The binder covers a largely helical patch on a bacterial SCP2 domain-containing protein. Methionines and other hydrophobic side chains make up much of this surface, alongside an arginine, a lysine and several small or polar residues. The binder is a nanobody, with three loops, CDR1 to CDR3, on a supporting framework.

Target sequence: MTAVFPSDEWLKGLEEKLNSDRKYAEIAKDWEGDLVFVIEPEGNLKEQLTFYLDLWHGSCRKVEYKPSLKSYPNPTFILTASYDNITEILSGKMNPMTAMMTSKLKVKGSLGYMMRNVPTVLDFVRVAQEATEEIL

Starting nanobody: EVQLVESGGGLVQPGGSLTLSCAASGFTVSDYFMAWYRQAPGKKRELVAGINIYGITDYMDSVKGRFTISRDNAKNSVYLQMNSLRAEDTAVYYCAAFDGRTPKPKEYWGQGTLVTVSS

Predicted starting complex, target first:
Amino acid sequence: MTAVFPSDEWLKGLEEKLNSDRKYAEIAKDWEGDLVFVIEPEGNLKEQLTFYLDLWHGSCRKVEYKPSLKSYPNPTFILTASYDNITEILSGKMNPMTAMMTSKLKVKGSLGYMMRNVPTVLDFVRVAQEATEEIL
Amino acid sequence: EVQLVESGGGLVQPGGSLTLSCAASGFTVSDYFMAWYRQAPGKKRELVAGINIYGITDYMDSVKGRFTISRDNAKNSVYLQMNSLRAEDTAVYYCAAFDGRTPKPKEYWGQGTLVTVSS
């Protein structure tokens, strides 16, 4: 299922695709860490947007669009970027590893774990791109 | 004991070149994400270049094409070749190592080496 980014439908579609994609399941089989994305307003996004994914051993166990952050007090990673930077990653115009290296995608958590797991990071982004019908 | 020892900083004219070295002990550089950071006065420390365990390199936009990170596993060292230096490159440069074997953050830093680019 594809949907317009950003939306609850998009995030649910991403969860479905992550859990059915055989390539992702194999590449991410050792990944341990949930993610909070914090998207700062810029361009077409007028207010901060937050969403959550619980990624574990090649599966996505839970997603939540616009969660109460009290529900997730200690995520393994908090990933912060402007809306324009996120949309460049989703459209394939910006490499996510380069974004981390240049602080266009700020990582709270183990940068070393991210940089050791490049294939997993890239494949997660591939699946996210495939879940995206249109970017607002 | 983990140690990172930087060397190679100094004063150089715009357009000049320097090679920074980072000698590591207490771990194998190919097992860690190795990076060069810099911090100019009054600015936040920023990541300049990195090389991961697979040998994949990346750079901040302003240094692409001018700086090259490399790793010499035999000498357990990481280098930053800096060409076409600009005044904006003036900063203290730090070597950093990031242990990524688990999701818990674990990082090591050198003491820094000063690079000054002035006419």
């Amino acid at each position: 299922m594809t949907a317009v980014f950003p939306s609850d439908e998009w995030l649910k579609g991403l969860e479905e695709k992550l859990n059915s994609d055989r390539k992702y399941a194999e590449i991410a089989k050792d990944w341990e860490g949930d993610l909070v994305f914090v998207i700062e307003p810029e361009g077409n996004l007028k207010e901060q947007l937050t969403f959550y994914l619980d990624l574990w051993h090649g599966s996505c166990r839970k997603v939540e669009y616009k969660p109460s952050l009290k529900s997730y007090p200690n995520p393994t990673f908090i990933l912060t970027a402007s809306y324009d930077n996120i949309t460049e990653i989703l459209s394939g115009k910006m490499n996510p590893m380069t974004a981390m290296m240049t602080s266009k995608l700020k990582v709270k958590g183990s940068l070393g774990y991210m940089m050791r797991n490049v294939p997993t990071v890239l494949d997660f982004v591939r699946v996210a791109q495939e879940a995206t019908e249109e970017i607002l | 004991e983990v140690q990172l020892v930087e060397s190679g900083g100094g004063l150089v004219q715009p357009g000049g070149s320097l090679t920074l070295s980072c000698a590591a002990s207490g771990f194998t550089v190919s097992d860690y994400f190795m990076a060069w950071y810099r911090q100019a006065p009054g600015k936040k420390r920023e990541l300049v270049a990195g090389i991961n365990i697979y040998g994949i390199t990346d750079y901040m936009d302003s240094v692409k094409g001018r700086f090259t990170i490399s790793r010499d596993n035999a000498k357990n060292s990481v280098y930053l070749q800096m060409n076409s230096l600009r005044a904006e490159d003036t900063a203290v440069y730090y070597c950093a190592a990031f242990d990524g074997r688990t999701p818990k953050p674990k990082e090591y830093w050198g003491q820094g080496t000063l690079v000054t680019v002035s006419s």

Numbering runs sequentially along each chain and follows no antibody scheme. All structures and outcomes come from comparing computed models, and none is measured. Each mutant is a variant of the parent sequence, meaning the best nanobody so far, and is judged against it.

Problem: What do R101Q and T102S do together in CDR3?

Solution: They give a predicted loss. In the parent sequence, R101 sits near the like charge of target R116, and T102 grazes target S110 and Y113. Removing that charge might seem helpful, but the mutant has no reliable pose to explain the result.

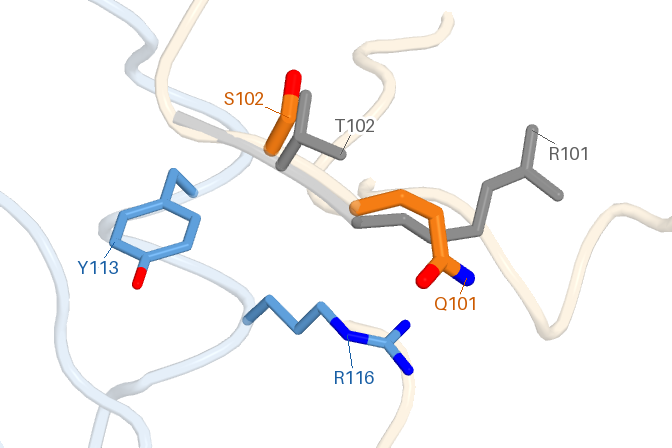
R101Q and T102S near target Y113 and R116, with old side chains gray, new ones orange and target residues blue. These views use one predicted model apiece and draw its polar contacts as dashes; the description keeps to bonds found in a majority of the models.

Problem: How does Y54M fare in CDR2?

Solution: The mutant is predicted to bind more weakly. Binder Y54 hydrogen-bonds to the backbone of target R116. Methionine has no hydroxyl to offer, a plausible cause, although the mutant's placement is uncertain.

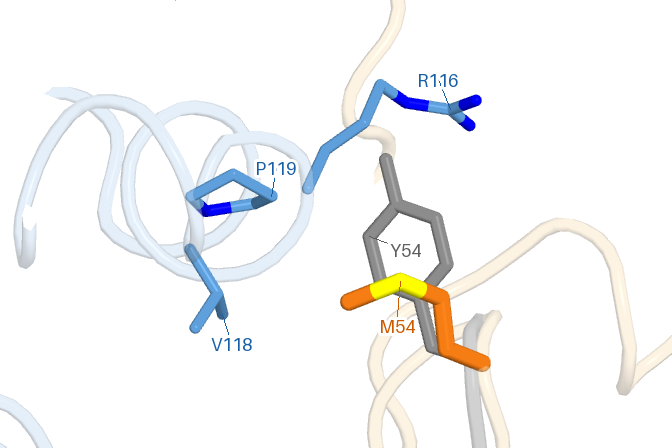
Y54M laid onto the parent's pose, near target R116, V118 and P119.

Problem: What follows from I56M, also in CDR2?

Solution: Predicted affinity is higher. Isoleucine makes no consistent target contact, whereas methionine rests against target V118, probably thanks to its longer, flexible chain. I56M joins the parent sequence, in which Y54 now also lies against target R116 and V118.

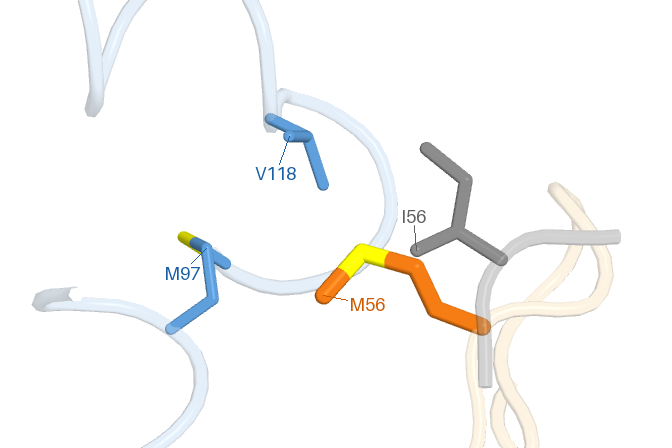
I56M with target M97 and V118.

Problem: What does F33A do in CDR1?

Solution: It brings a large predicted loss. The binder's ring nestles among target M101, L111 and M115, and with alanine no dependable pose emerges. A methyl group is probably too small to cover this hydrophobic cluster.

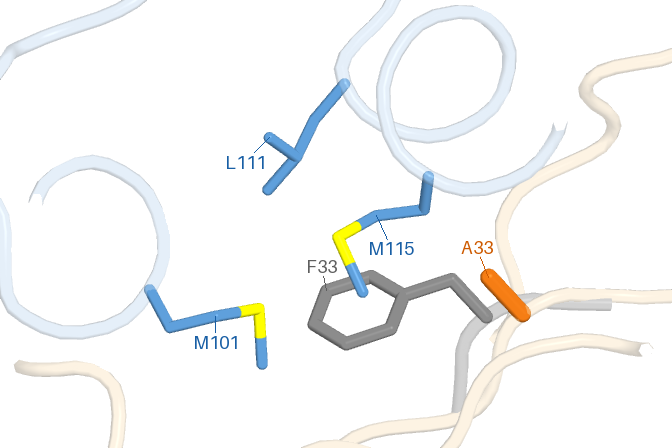
F33A with target M101, L111 and M115.

Problem: How does F98Y in CDR3 compare?

Solution: It ranks lower. Phenylalanine brushes target L111 and G112, while tyrosine presses against L111, so the contacts alone do not explain the drop. The added hydroxyl may be poorly suited to this nonpolar spot.

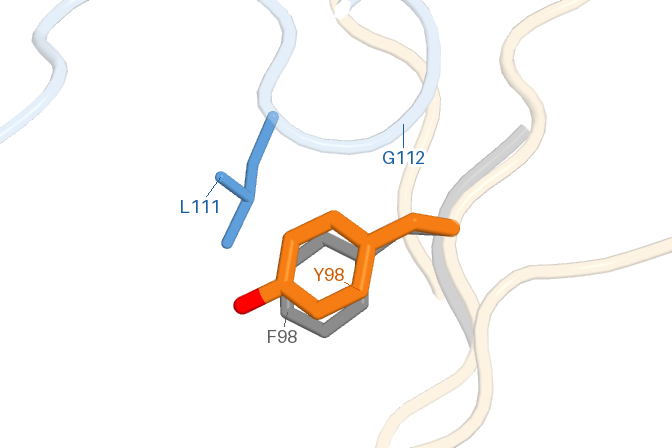
F98Y with target L111 and G112.

Problem: What happens when CDR3 takes both G100D and P103K?

Solution: The mutant is predicted to bind far worse. Binder G100 makes a backbone hydrogen bond to target R116, and P103 lies against target E32 and Y113. The new charges look complementary, yet the mutant cannot be placed with confidence. Replacing glycine or proline may reshape the loop.

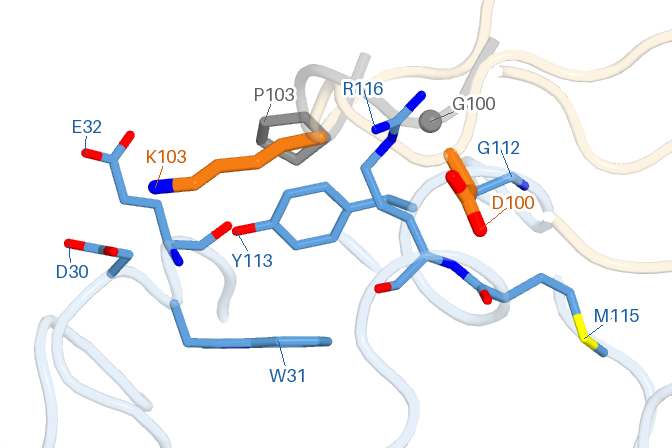
G100D and P103K laid onto the parent's pose, near target E32, Y113 and R116.

Problem: What is the effect of G100P alone?

Solution: Predicted affinity is much lower. The pose becomes uncertain, and with it the backbone bond to target R116. Proline restricts the backbone and lacks an amide hydrogen, so the loop may need glycine's flexibility, small size or free NH.

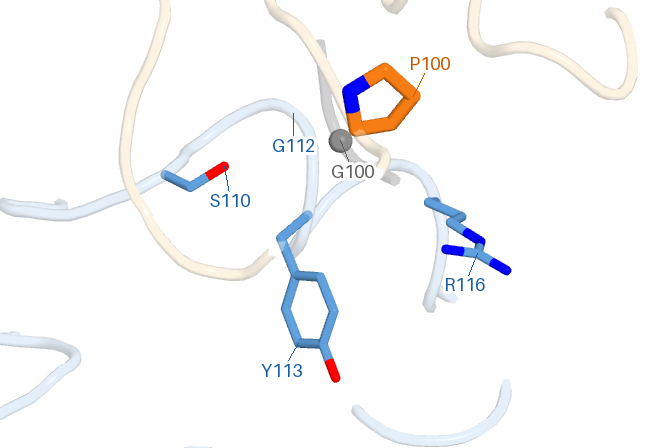
G100P with target S110, G112, Y113 and R116.

Problem: How do P103T and K104T fare as a pair in CDR3?

Solution: The mutant ranks far lower. Binder P103 leans on target E32 and Y113, while binder K104 only skims target S110. With no trustworthy model of the new complex, the cause cannot be assigned to either edit.

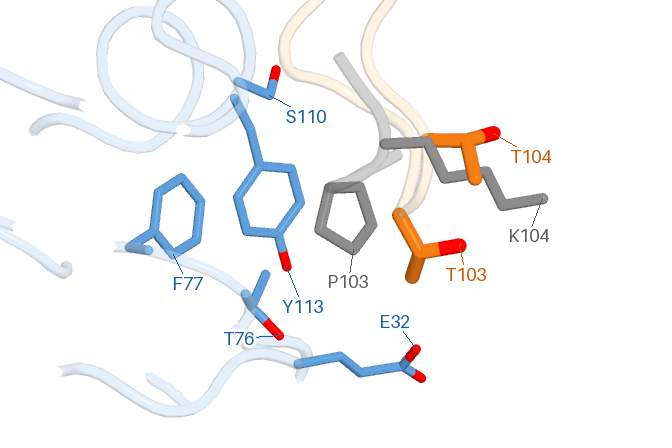
P103T and K104T laid onto the parent's pose, near target E32, S110 and Y113.

Problem: What comes of combining F33L in CDR1 with R101Y in CDR3?

Solution: The result is a large predicted loss. The edits remove the ring that meets target M101, L111 and M115 and the arginine lying along target R116, and no clear pose remains. A need for the ring would agree with F33A, but R101Y may contribute.

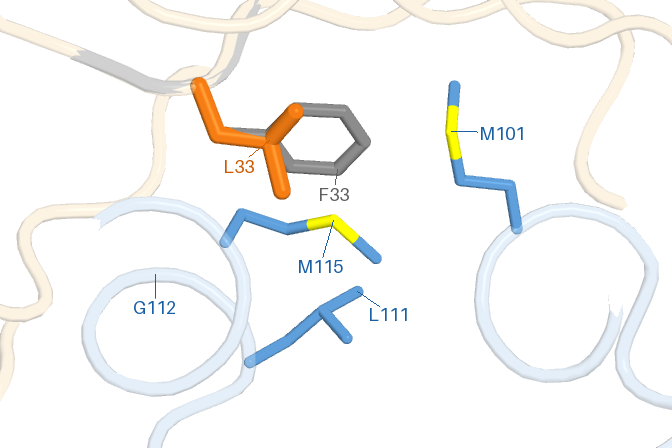
F33L laid onto the parent's pose, near target M101, L111 and M115.

Problem: What does F98L do in CDR3?

Solution: The mutant is predicted to bind more tightly. Leucine settles against target L111 and G112, which phenylalanine only brushes, although binder F33 loses its contact with L111. Taken with F98Y, this suggests that a compact aliphatic chain fits better than a ring. F98L is carried forward.

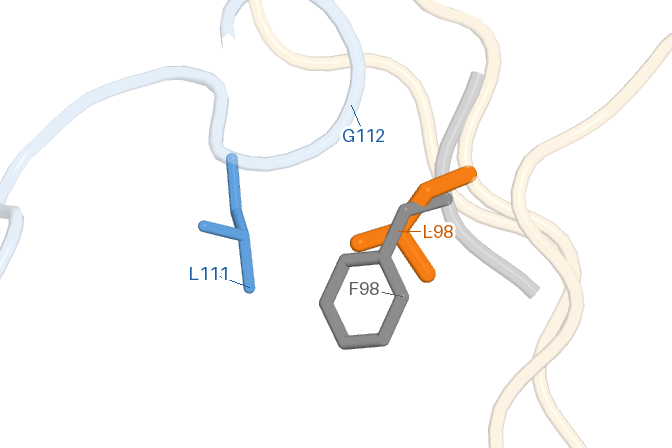
F98L with target L111 and G112.

Problem: How do Y32F in CDR1 and D58G in CDR2 fare together?

Solution: They give a large predicted gain. Binder position 32 goes from no stable contact to a light touch on target R116. D58 hydrogen-bonds to target T98 and lies against T98 and M101, whereas glycine merely grazes M101. Meanwhile, binder F33 regains target L111, and M56 reaches target M97. Removing a charge beside the methionines may let the hydrophobic surfaces fit better, but neither edit is tested alone. Both enter the parent sequence.

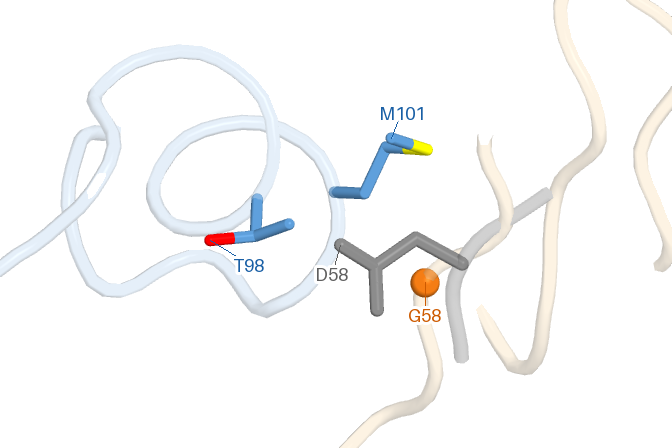
D58G with target T98 and M101.

Problem: What is the effect of D99S in CDR3?

Solution: Predicted affinity is about the same. A glancing contact with target S110 becomes a backbone hydrogen bond, with no evident benefit. The parent sequence keeps D99.

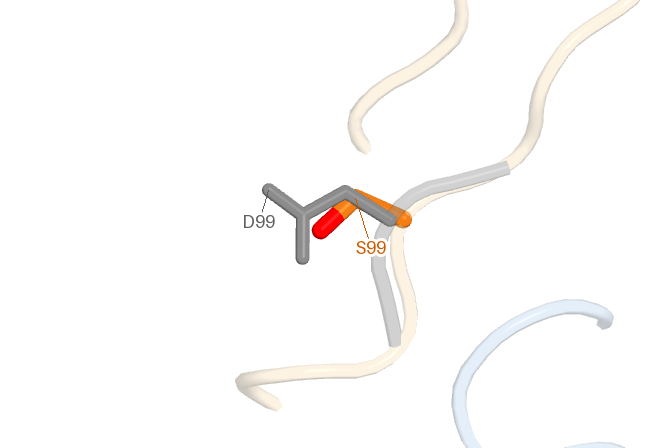
D99S, with no target residue close enough to be drawn.

Problem: What happens with D31Y in CDR1 and G100M in CDR3?

Solution: The mutant is predicted to bind much more weakly. Both original residues hydrogen-bond to target R116 through their backbones, and the mutant has no reliable placement. G100P makes the loss of glycine a suspect, though this pair does not isolate it.

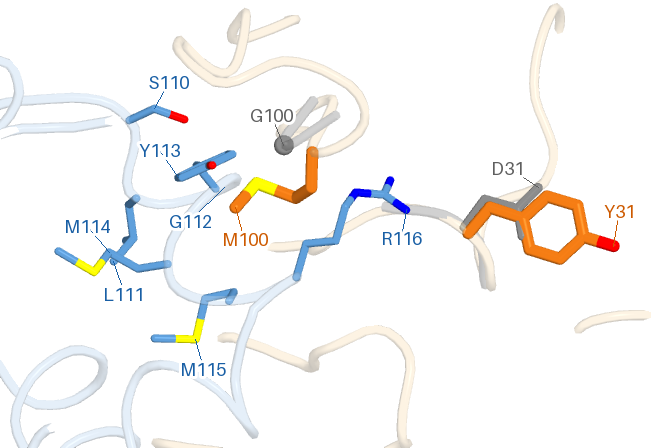
D31Y and G100M laid onto the parent's pose, near target G112, Y113 and R116.

Problem: How does P103T fare alone?

Solution: It ranks about level and is not kept. Proline rests on target E32 and Y113, while threonine retains Y113 and trades E32 for T76 and F77. The earlier paired loss may therefore stem from K104T, the combination or the different parent sequence.

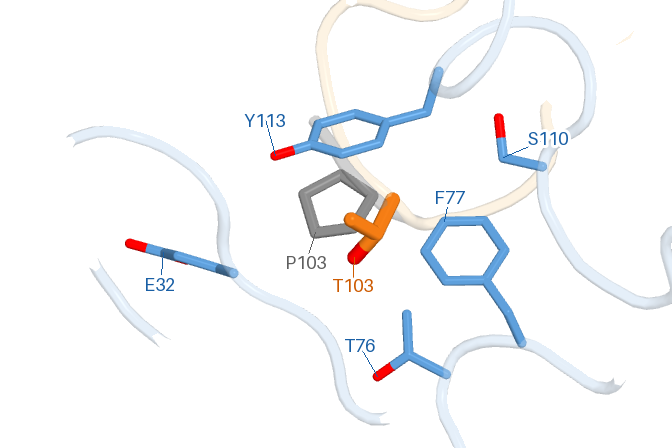
P103T with target E32, T76, F77 and Y113.

Problem: What does R101K do in CDR3?

Solution: Predicted binding is essentially unchanged. Arginine lies against target R116 despite their like charges, while lysine only skims Y113 and R116. Reduced repulsion may offset reduced packing. R101 stays.

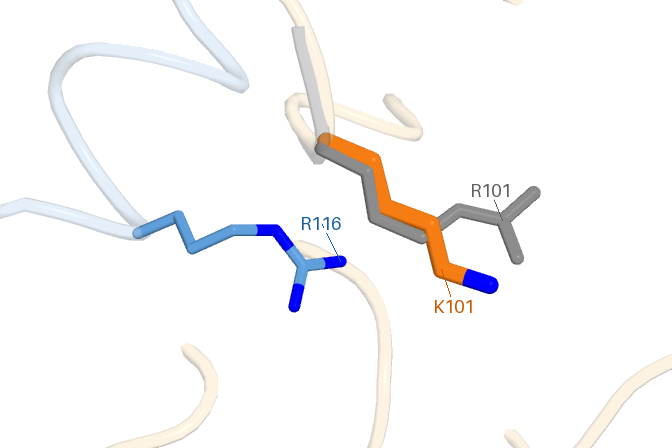
R101K with target R116.

Problem: What follows from D31W in CDR1?

Solution: There is no clear predicted gain or loss, and D31 stays. Both residues make the backbone hydrogen bond to target R116, which probably explains why such different side chains serve equally.

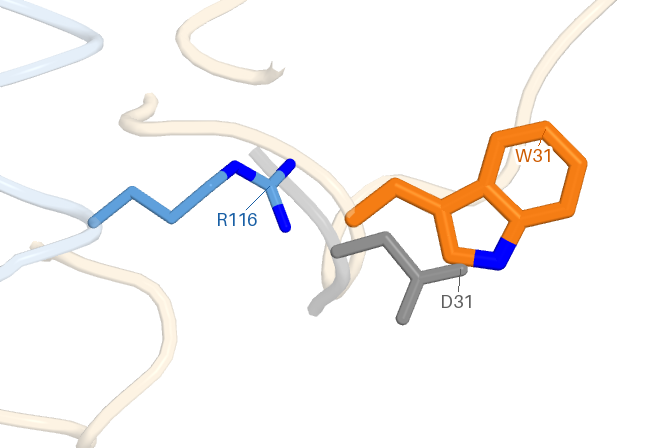
D31W with target R116.

Problem: How do R101M and P105N act together in CDR3?

Solution: The mutant is predicted to bind worse. Methionine keeps contact with target R116 without the like charge, and binder D99 gains a salt bridge to that arginine. However, P105 covers target G109 and S110, while asparagine meets only S110. Losing proline's contact or rigidity may outweigh the more favorable charges, but the edits are not separated.

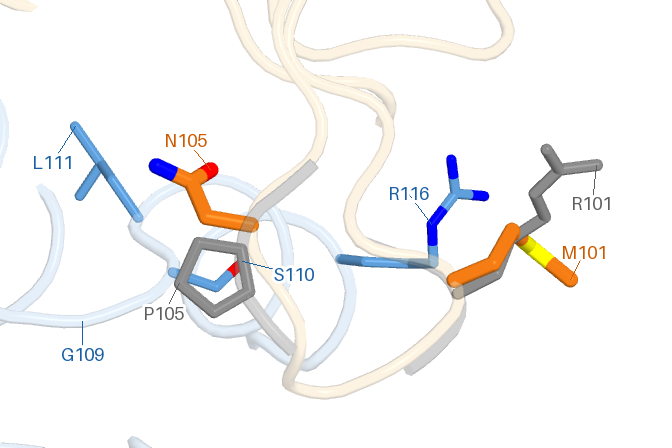
R101M and P105N with target G109, S110 and R116.

Problem: What is the effect of N52L in CDR2?

Solution: It ranks lower. Asparagine sits against target M115, and leucine adds target M101. Yet binder F33 loses target L111, and Y54 loses both its hydrogen bond and its packing with target R116. Leucine may gain its contact by displacing its neighbors.

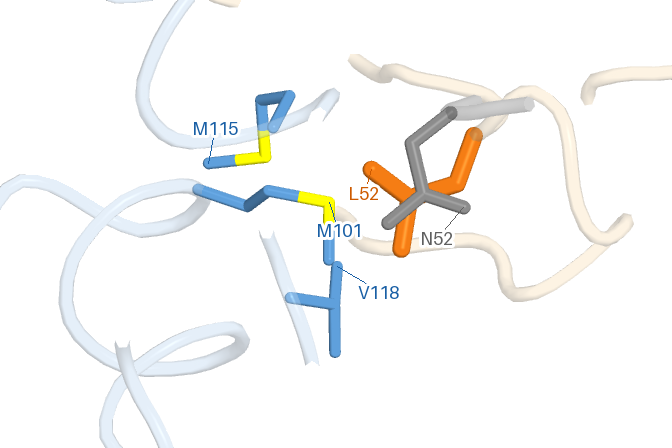
N52L with target M101, M115 and V118.

The best design overall carries Y32F, I56M, D58G and F98L. Its interface is confidently modelled, and it is predicted to bind far better than the start.

Final nanobody: EVQLVESGGGLVQPGGSLTLSCAASGFTVSDFFMAWYRQAPGKKRELVAGINIYGMTGYMDSVKGRFTISRDNAKNSVYLQMNSLRAEDTAVYYCAALDGRTPKPKEYWGQGTLVTVSS

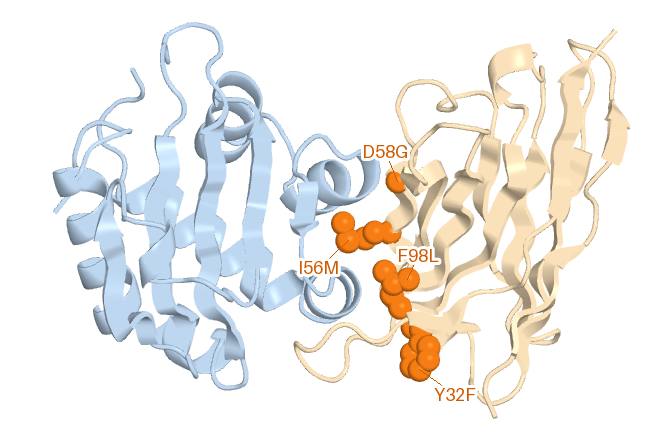
The whole final complex, with the target pale blue, the binder pale orange and side chains that differ from the start as orange spheres.

Against this target, the predictions favor well-fitted hydrophobic cover for the methionine-rich patch. That means an aromatic ring at binder position 33 over target M101, L111 and M115, a flexible methionine at 56 reaching target M97 and V118, and a compact leucine at 98 beside target L111. They also favor glycine at 58 together with phenylalanine at 32. From the framework, L47 meets target M101 and D61 forms a salt bridge with target K104, though neither is varied.

Target R116 is the other focus, with hydrogen bonds from the binder's backbone at 31 and 100 and between Y54 and its own backbone. Here the predictions favor keeping G100, Y54 and the nearby N52, while tolerating W31, S99, K101 or T103 individually. They argue against shrinking F33, replacing G100, placing tyrosine at 98, or adding a contact at the expense of those that neighboring residues already make.